Researcher: The target is HmoB, a bacterial heme-degrading monooxygenase, and the binder is a nanobody, numbered sequentially along its chain.

Target sequence: MIVAMNCITVPENQVEEFERRFLQRERLLAKAPGFLRFDLLRRGRAGDYVVLTYWRSESDFRSWVKSDLFKRAHAREAERPLGGHSELRLYEVIDSESAAGSSFAALSPDDEHALGEALAN

Starting nanobody: QVQLQESGGGLVQAGGSLRLSCAASGNILAFILMGWYRQAPGKEREFVAAIDDDGKTNYADSVKGRFTISRDNAKNTVYLQMNSLKPEDTAVYYCASLGWGYWGQGTQVTVSS

The predicted pose of the binder on its target:
């Protein structure tokens, strides 16, 4: 399991537009093979964000980046780009712990099936 | 620390050719999918071409058969060969690291009739 960590700095006058674009975007990640979890983290109101995406493998992450789904997910952002900078790092998960009943830790095809059943209630 | 630097723009007559270059430096993860966008005055940026780190390419319909994207991974450089240029191709051309928000400063391409 790997985590792609994208640390994003956005100019203060673009913070509301940045958050709006993320909250209102088409949710194509859920269709990507090997995708497990997405988190958008905010540090105060200073334009500091972290996007975490969790994948079964680095190969699944790279396949997502090369996919038509990825290009579609970023098409509107690319037409009207925001200012700012990002820094991308890839981490291998070598240990994890979750609260009882969480099914996000160490997901596999079987774990994804079990999660789908739990959420269907 | 990702930097993208375009070069090779200029003025050319219709039917002519130009080759754009994009020198990339910094985080190699940002270079999995690289591409070219263009922006004409008063319009939004539009996709031109993309190339992944395996060399697989993708083109906008408006440039298929006329433009060729390529990359040299040893030089960390992406190229756009533009043939059979039309006045409609006049724009600022931007090199991009797709999905990660890295852009070059742009290079002007002007095609005269």
């Amino acid at each position: 399991m790997i985590v792609a960590m994208n640390c994003i700095t956005v100019p203060e006058n673009q913070v509301e537009e940045f958050e709006r674009r993320f909250l209102q975007r088409e949710r194509l990640l859920a269709k990507a093979p090997g995708f497990l979890r997405f988190d958008l983290l905010r540090r105060g109101r200073a334009g500091d964000y972290v996007v975490l995406t969790y994948w079964r493998s680095e190969s699944d992450f790279r396949s997502w980046v090369k996919s038509d789904l990825f290009k579609r997910a970023h098409a509107r952002e690319a037409e009207r780009p925001l200012g700012g900078h990002s820094e991308l790092r890839l981490y291998e998960v070598i240990d994890s712990e979750s609260a009882a009943g969480s099914s996000f830790a160490a997901l596999s095809p079987d774990d994804e099936h079990a999660l789908g059943e739990a959420l269907a209630n | 620390q990702v930097q993208l630097q375009e070069s090779g723009g200029g003025l050319v007559q219709a039917g002519g050719s130009l080759r754009l270059s994009c020198a990339a430096s910094g985080n190699i993860l940002a270079f999995i999918l690289m591409g070219w966008y263009r922006q004409a005055p008063g319009k939004e940026r539009e996709f031109v071409a993309a190339i992944d780190d395996d060399g697989k390419t993708n083109y906008a319909d408006s440039v298929k058969g006329r433009f060729t994207i390529s990359r040299d991974n040893a030089k960390n450089t992406v190229y756009l060969q533009m043939n059979s240029l039309k006045p409609e191709d006049t724009a600022v051309y931007y090199c991009a690291s797709l999905g990660w928000g890295y852009w070059g400063q742009g290079t002007q391409v002007t095609v005269s009739s």

What is the site like?

Modeller: It combines a helical stretch of the target from Phe61 to Glu79, a loop from Arg80 to Gly83, and strand residues Asn6 and Ser86 to Leu90. Hydrophobic side chains such as Val65, Phe70 and Leu88 lie near the basic Arg62, Lys66 and Lys71. All structures and binding effects here come from computed predictions, with nothing measured.

Researcher: Each variant is compared with the best design so far, the parent sequence. What does D53E, in CDR2, do?

Modeller: Predicted affinity rises. The binder's Asp53 forms salt bridges with the target's Arg62 and Lys66, and glutamate keeps both. Its extra methylene may let it reach them more comfortably. D53E enters the parent sequence.

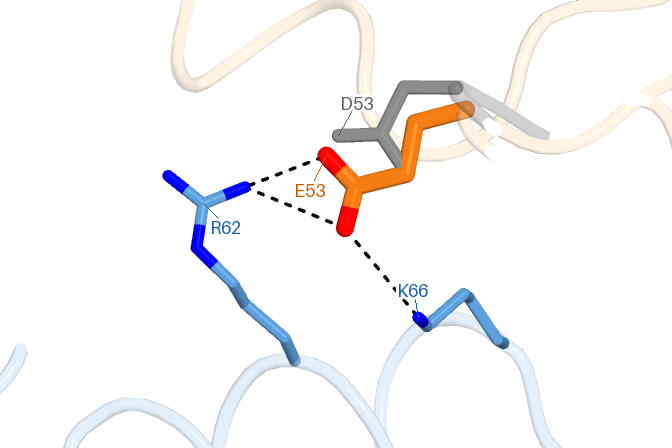
D53E beside the target's Arg62 and Lys66, with the old side chain gray, the new one orange and target residues blue. Here and below, any dashes link polar atoms that lie close in one sampled model; only those that persist from model to model count as bonds in the text.

Researcher: And L29N in CDR1 with G99N in CDR3?

Modeller: This variant scores far below the parent. The binder's Leu29 lies against the target's Leu88, Arg89 and Leu90; asparagine keeps only Leu90 and hydrogen-bonds to Arg62. At position 99, glycine grazes the target's Phe70 and His74, whereas asparagine meets Val65. The binder's Tyr102 gains a hydrogen bond, but its Trp100 leaves the target's Phe70 and its Arg45 loses a backbone bond to Glu79. The new polar contacts apparently cannot repay these losses.

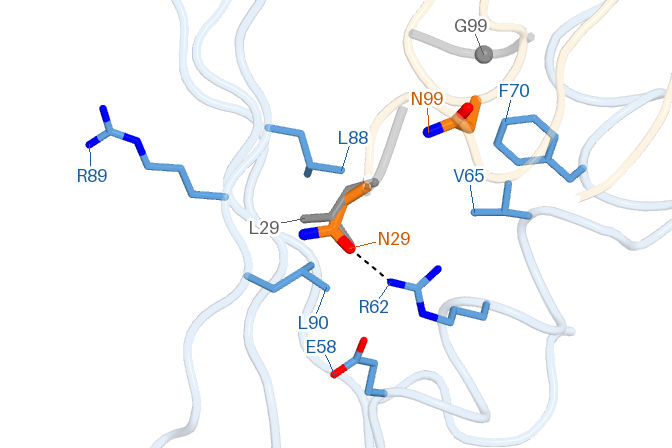
L29N and G99N, with target residues including Arg62, Val65, Phe70 and Leu88 to Leu90.

Researcher: What about G99R alone?

Modeller: Computed binding goes down sharply, and the complex has no reliable placement. Glycine sits close to the target's Phe70 and His74, so there may be no room for arginine, or CDR3 may need glycine's backbone freedom.

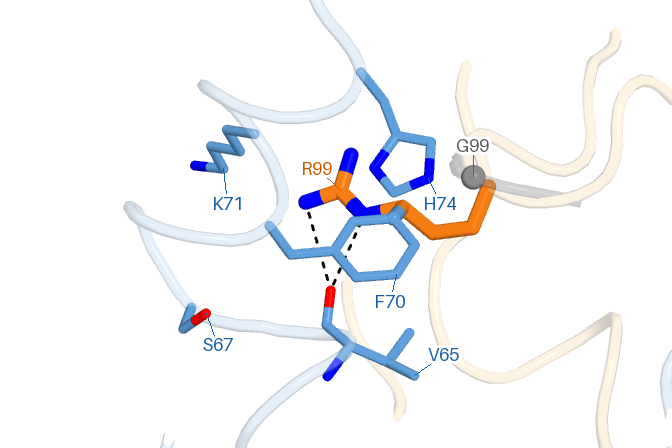
G99R near the target's Val65, Phe70, Lys71 and His74.

Researcher: How does I32D in CDR1 fare with W100R in CDR3?

Modeller: It is predicted to bind much worse, with no dependable docking. In the parent, Ile32 rests on the target's Arg62, Val65 and Lys66, and Trp100 covers Asn6, Phe61, Phe70 and Leu88. Burying charges there is probably costly, though I cannot apportion the loss between them.

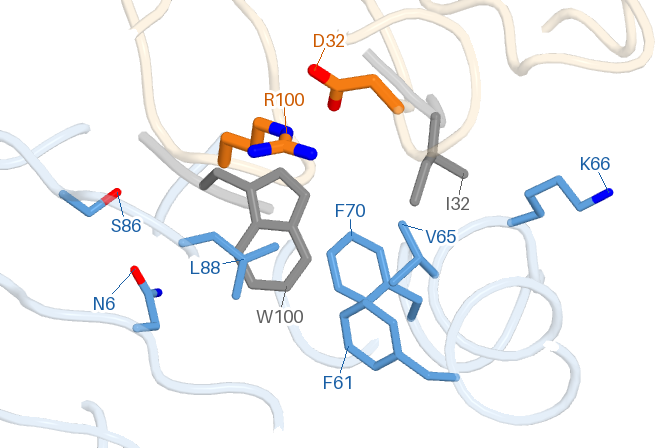
W100R and I32D, with target residues including Phe61, Val65, Phe70 and Leu88.

Researcher: Suppose E53D is combined with W100F.

Modeller: Predicted affinity falls. The binder's Asp53 keeps both salt bridges. Phe100 retains the target's Phe70 and Leu88 and the backbone hydrogen bond to Ser86, but trades Asn6 and Phe61 for Val65. The smaller ring may fill the patch less well, although undoing D53E could itself explain the drop.

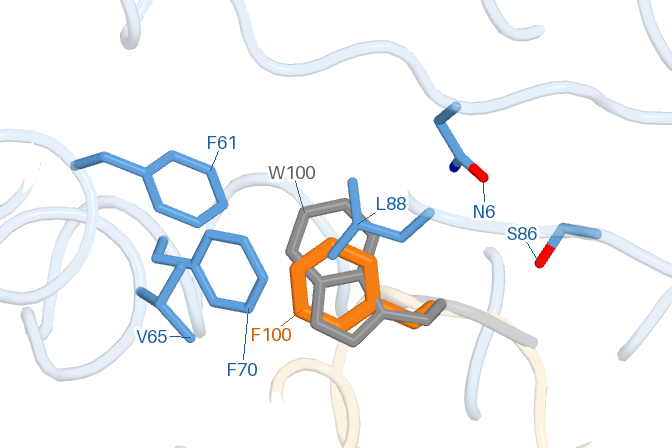
W100F among the target's Asn6, Phe61, Val65, Phe70, Ser86 and Leu88.

Researcher: What happens with L33R, at the end of CDR1, plus E53A?

Modeller: The pair scores far below the parent, and its position on the target is uncertain. The binder's Leu33 normally leans on the target's Phe70 and Lys71. Arginine would put positive charge beside that lysine, while alanine cannot make Glu53's salt bridges. Either could contribute.

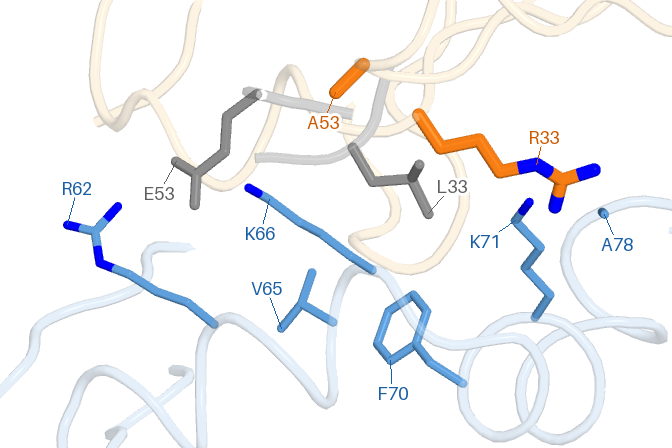
L33R and E53A, with target residues including Arg62, Lys66, Phe70 and Lys71.

Researcher: And D52Y, in CDR2?

Modeller: Computed binding goes down steeply, leaving no trustworthy arrangement. The binder's Asp52 is tucked against the target's Lys66. Tyrosine removes the negative charge and adds a ring that may not fit.

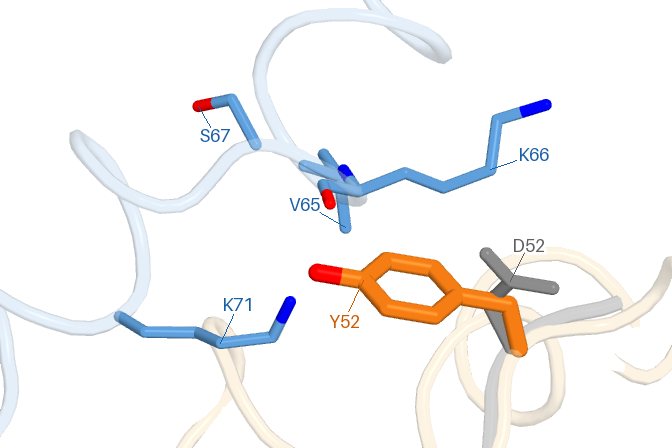
D52Y laid onto the earlier design's pose, near the target's Val65, Lys66, Ser67 and Lys71.

Researcher: How about L33F together with D54T in CDR2?

Modeller: Predicted affinity falls a long way, and no binding mode is convincing. Threonine cannot reproduce the salt bridge from the binder's Asp54 to the target's Lys66. Phenylalanine stays hydrophobic but might crowd the target's Phe70 and Lys71. Neither effect is isolated.

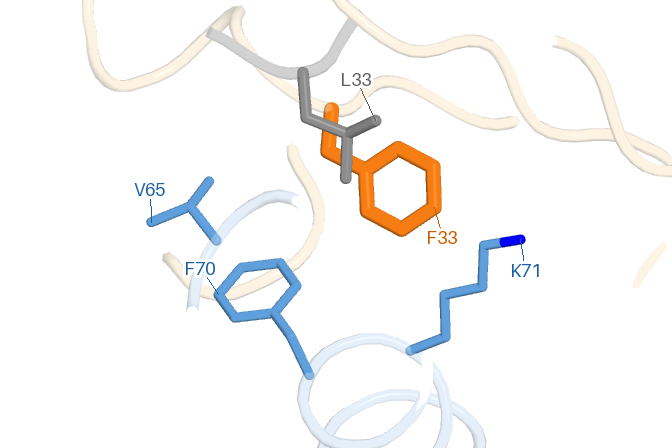
L33F beside the target's Val65, Phe70 and Lys71.

Researcher: What does N58E, further along CDR2, do?

Modeller: Computed binding is essentially unchanged. The binder's Asn58 only brushes the target's Lys71. Glutamate forms a salt bridge with it but also approaches the target's Asp68, so attraction and repulsion may cancel. The parent keeps asparagine.

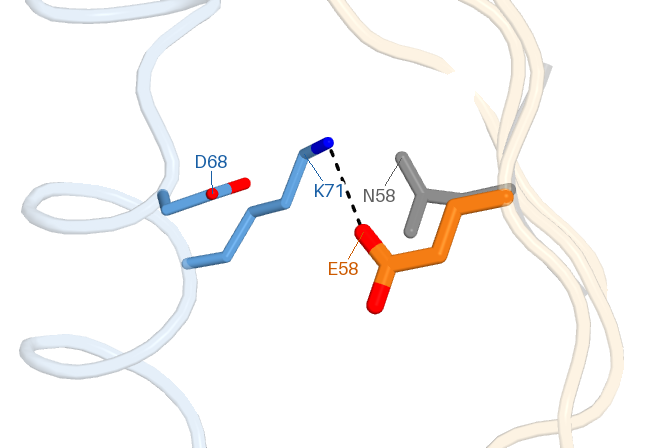
N58E with the target's Asp68 and Lys71.

Researcher: And L33D by itself?

Modeller: It is predicted to bind far worse, without a settled orientation. An acid might seem to suit the target's Lys71, but leucine also covers Phe70. This single replacement suggests that the nonpolar contact matters more than a possible charge pair.

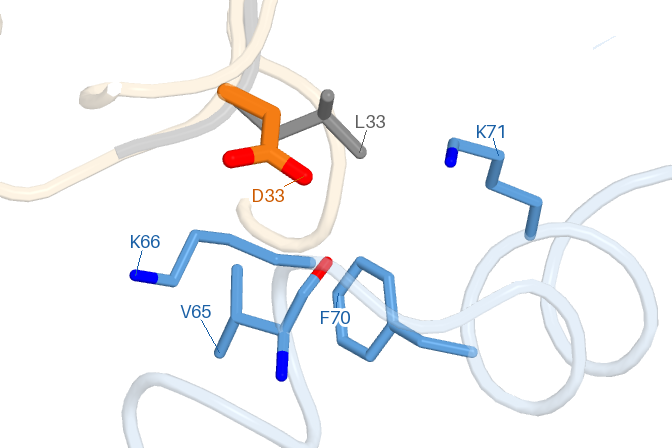
L33D laid onto the earlier design's pose, near the target's Val65, Lys66, Phe70 and Lys71.

Researcher: What comes of D52N?

Modeller: It scores below the parent. Asparagine is nearly the same size as aspartate and still contacts the target's Lys66. That points to the negative charge as useful, even without a direct salt bridge.

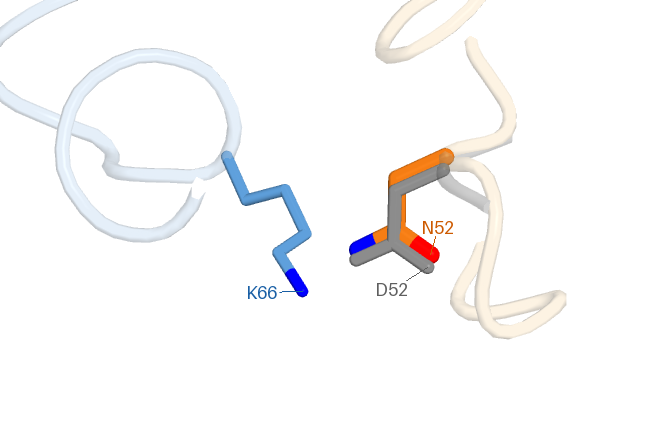
D52N next to the target's Lys66.

Researcher: How does N58D do with L98I in CDR3?

Modeller: Computed binding goes up. The binder's Asp58 bridges to the target's Lys71 and sits near Asp68, much as glutamate did. Ile98, like leucine, hardly reaches the target's Phe70, while the binder's Trp100 gains contact with Val65. The shorter acid or a subtly reshaped CDR3 could be responsible. Both replacements join D53E in the parent sequence.

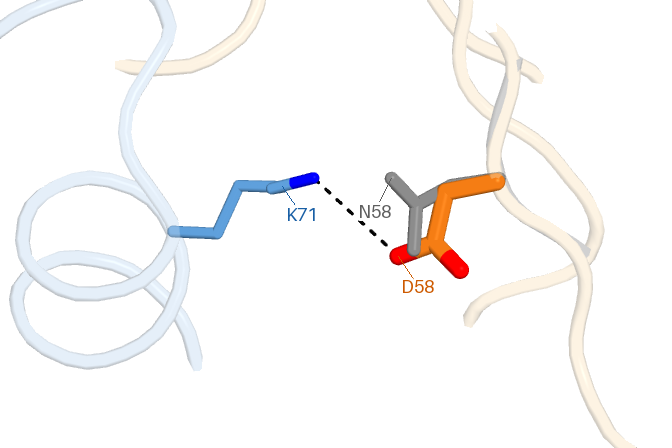
N58D with the target's Lys71.

Researcher: On that parent, what does D52Q do?

Modeller: The variant is predicted to bind worse. Glutamine keeps contact with the target's Lys66 and adds a hydrogen bond to its backbone. However, the binder's Asp54 loses its salt bridge to that lysine, and Trp100 loses the target's Val65. A longer, neutral side chain seems to unsettle the acidic cluster.

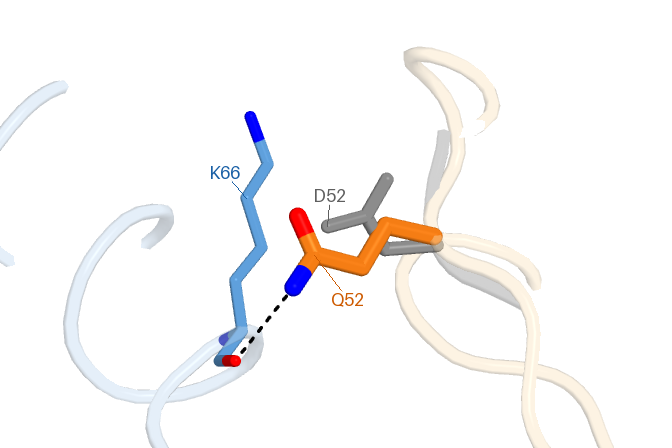
D52Q beside the target's Lys66.

Researcher: And N27I in CDR1 with G99M?

Modeller: Predicted affinity falls heavily, and the docking becomes unreliable. Isoleucine lacks the amide with which the binder's Asn27 hydrogen-bonds to the backbone of the target's Leu88. Methionine adds bulk near the target's Phe70 and His74, which may be enough to cause the loss, judging by G99R.

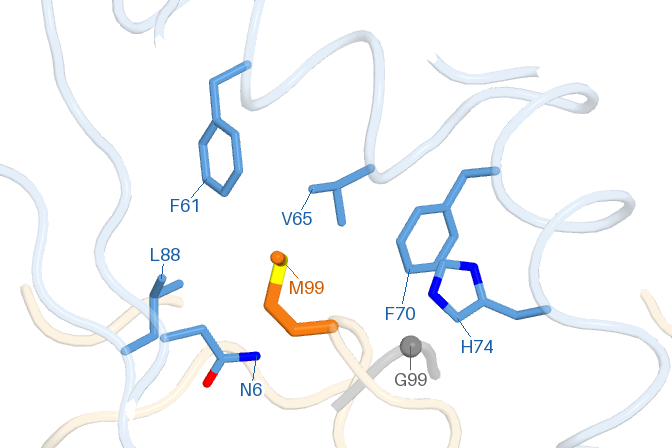
G99M, with target residues including Phe61, Val65, Phe70 and His74.

Researcher: What about L33I with G99D?

Modeller: That scores well below the parent, a large loss, and the nanobody shifts. Its Ile33 keeps the target's Phe70 but swaps Lys71 for Lys66 and Leu69, and Asp99 also meets Leu69. In the binder's framework, Tyr37 and Phe47 find the target's Ala73, with Phe47 also reaching His74, but Tyr37 leaves Ala78 and Glu44 leaves Arg80. The displaced fit appears to be poorer.

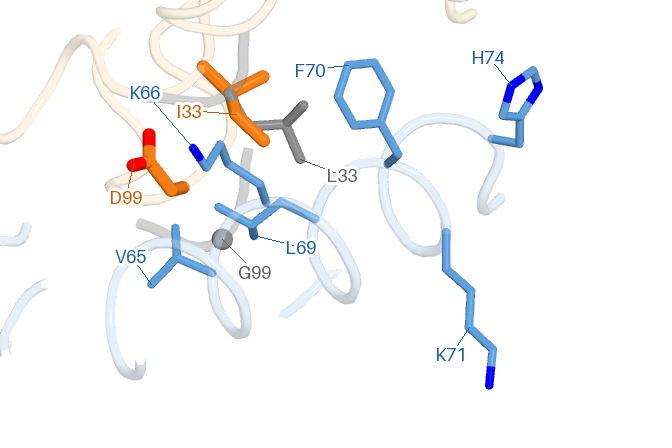
L33I and G99D, with target residues including Lys66, Leu69, Phe70 and Lys71.

Researcher: How do G99S and Y102D, both in CDR3, fare?

Modeller: Computed binding goes down by a wide margin. The binder's Tyr102 lies against the target's Ser86 and hydrogen-bonds to its backbone; aspartate scarcely reaches it. Ser99 only skims the target's His74. The binder's Trp100 also loses Asn6 and Phe61, and its Leu33 loses Lys71, suggesting that the pair disturbs neighboring hydrophobic contacts.

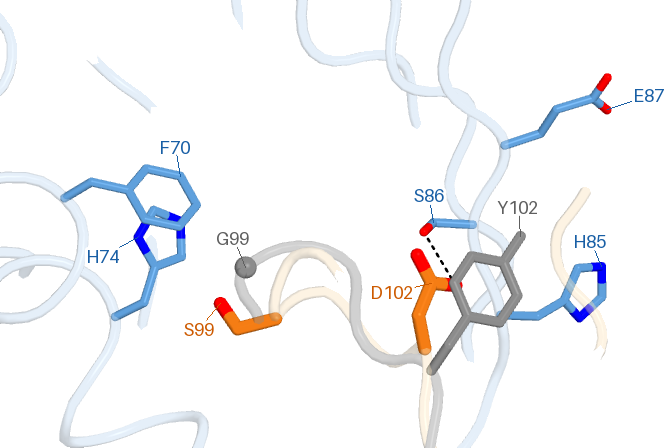
Y102D and G99S, with target residues including Phe70, His74, Ser86 and Glu87.

Researcher: And G101N with Y102I, in the same loop?

Modeller: Predicted affinity rises. The binder's Gly101 has only a faint contact with the target's Gly84, whereas asparagine hydrogen-bonds to the backbone of Leu82. Ile102 gives up tyrosine's hydrogen bond and is left just brushing the target's Ser86, so that bond is dispensable here. The new bond may explain the gain, though the replacements are not separated. Both are carried forward.

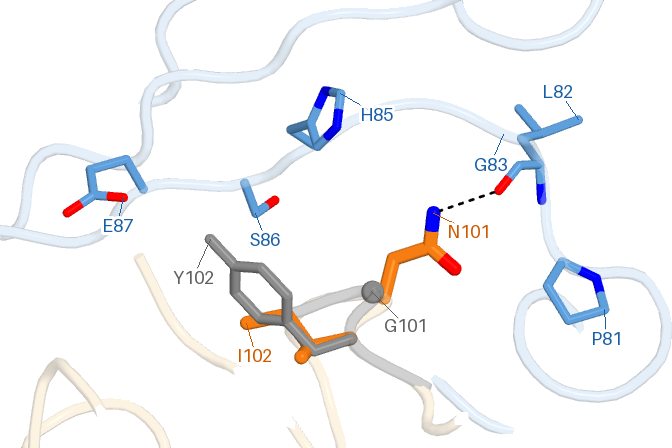
Y102I and G101N, with target residues including Pro81, Leu82, Gly83 and Ser86.

Researcher: What does L29S with D52P do?

Modeller: It is predicted to bind worse than the parent. Ser29 keeps the target's Leu90 but loses Leu88 and Arg89. Pro52 still touches the target's Lys66, without a charge. The binder's Ile32 gains the target's Phe61, while its Glu53 no longer lies snugly against Lys66. Reduced strand coverage and the missing acid could both contribute.

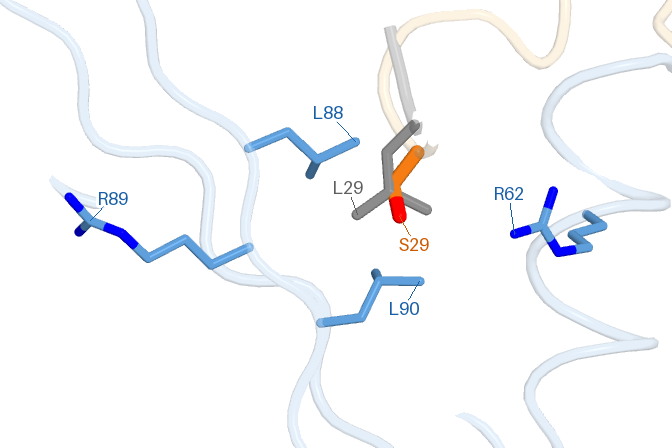
L29S near the target's Arg62, Leu88, Arg89 and Leu90.

Researcher: Which design is best overall?

Modeller: The one carrying D53E, N58D, L98I, G101N and Y102I. It scores far above the starting nanobody, and its interface is predicted with confidence.

Final sequence: QVQLQESGGGLVQAGGSLRLSCAASGNILAFILMGWYRQAPGKEREFVAAIDEDGKTDYADSVKGRFTISRDNAKNTVYLQMNSLKPEDTAVYYCASIGWNIWGQGTQVTVSS

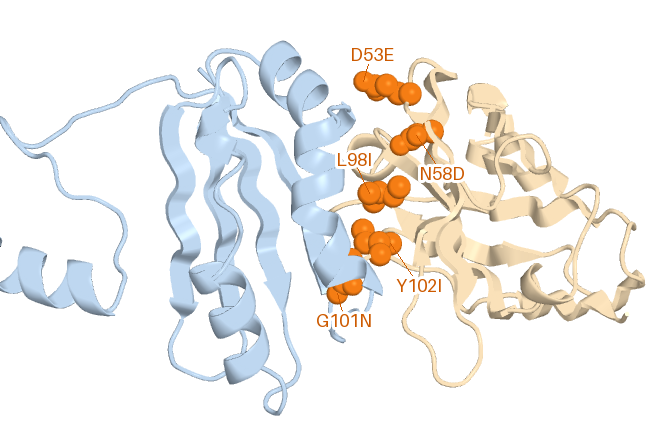
The whole final complex, with the target pale blue, the binder pale orange and side chains that differ from the start as orange spheres.

Researcher: What does this target want from a binder?

Modeller: The predictions favor a hydrophobic center bordered by acids. The binder's Trp100 covers the target's Phe61, Phe70 and Leu88, with Leu29 on the strand and Ile32 and Leu33 on the helical face. Of these, only Leu33 has support from a single replacement. The binder's Asp52, Glu53 and Asp54 suit the basic patch at Arg62 and Lys66, and its Asp58 pairs with Lys71.

At the edges, the best design uses Asn27 and Asn101 to hydrogen-bond to the target's backbone, with isoleucines at 98 and 102 making little direct contact. Its framework residues Tyr37, Glu44, Arg45 and Trp103 hold the target's Ala78 to Pro81, though none is varied here.

The predictions argue against replacing the binder's Gly99, since every variant that does so scores far lower, albeit only G99R alone. They also disfavor charges in the hydrophobic center and neutral or bulky residues at the binder's position 52. A new hydrogen bond or salt bridge is no guarantee of a predicted gain, especially when it displaces existing contacts.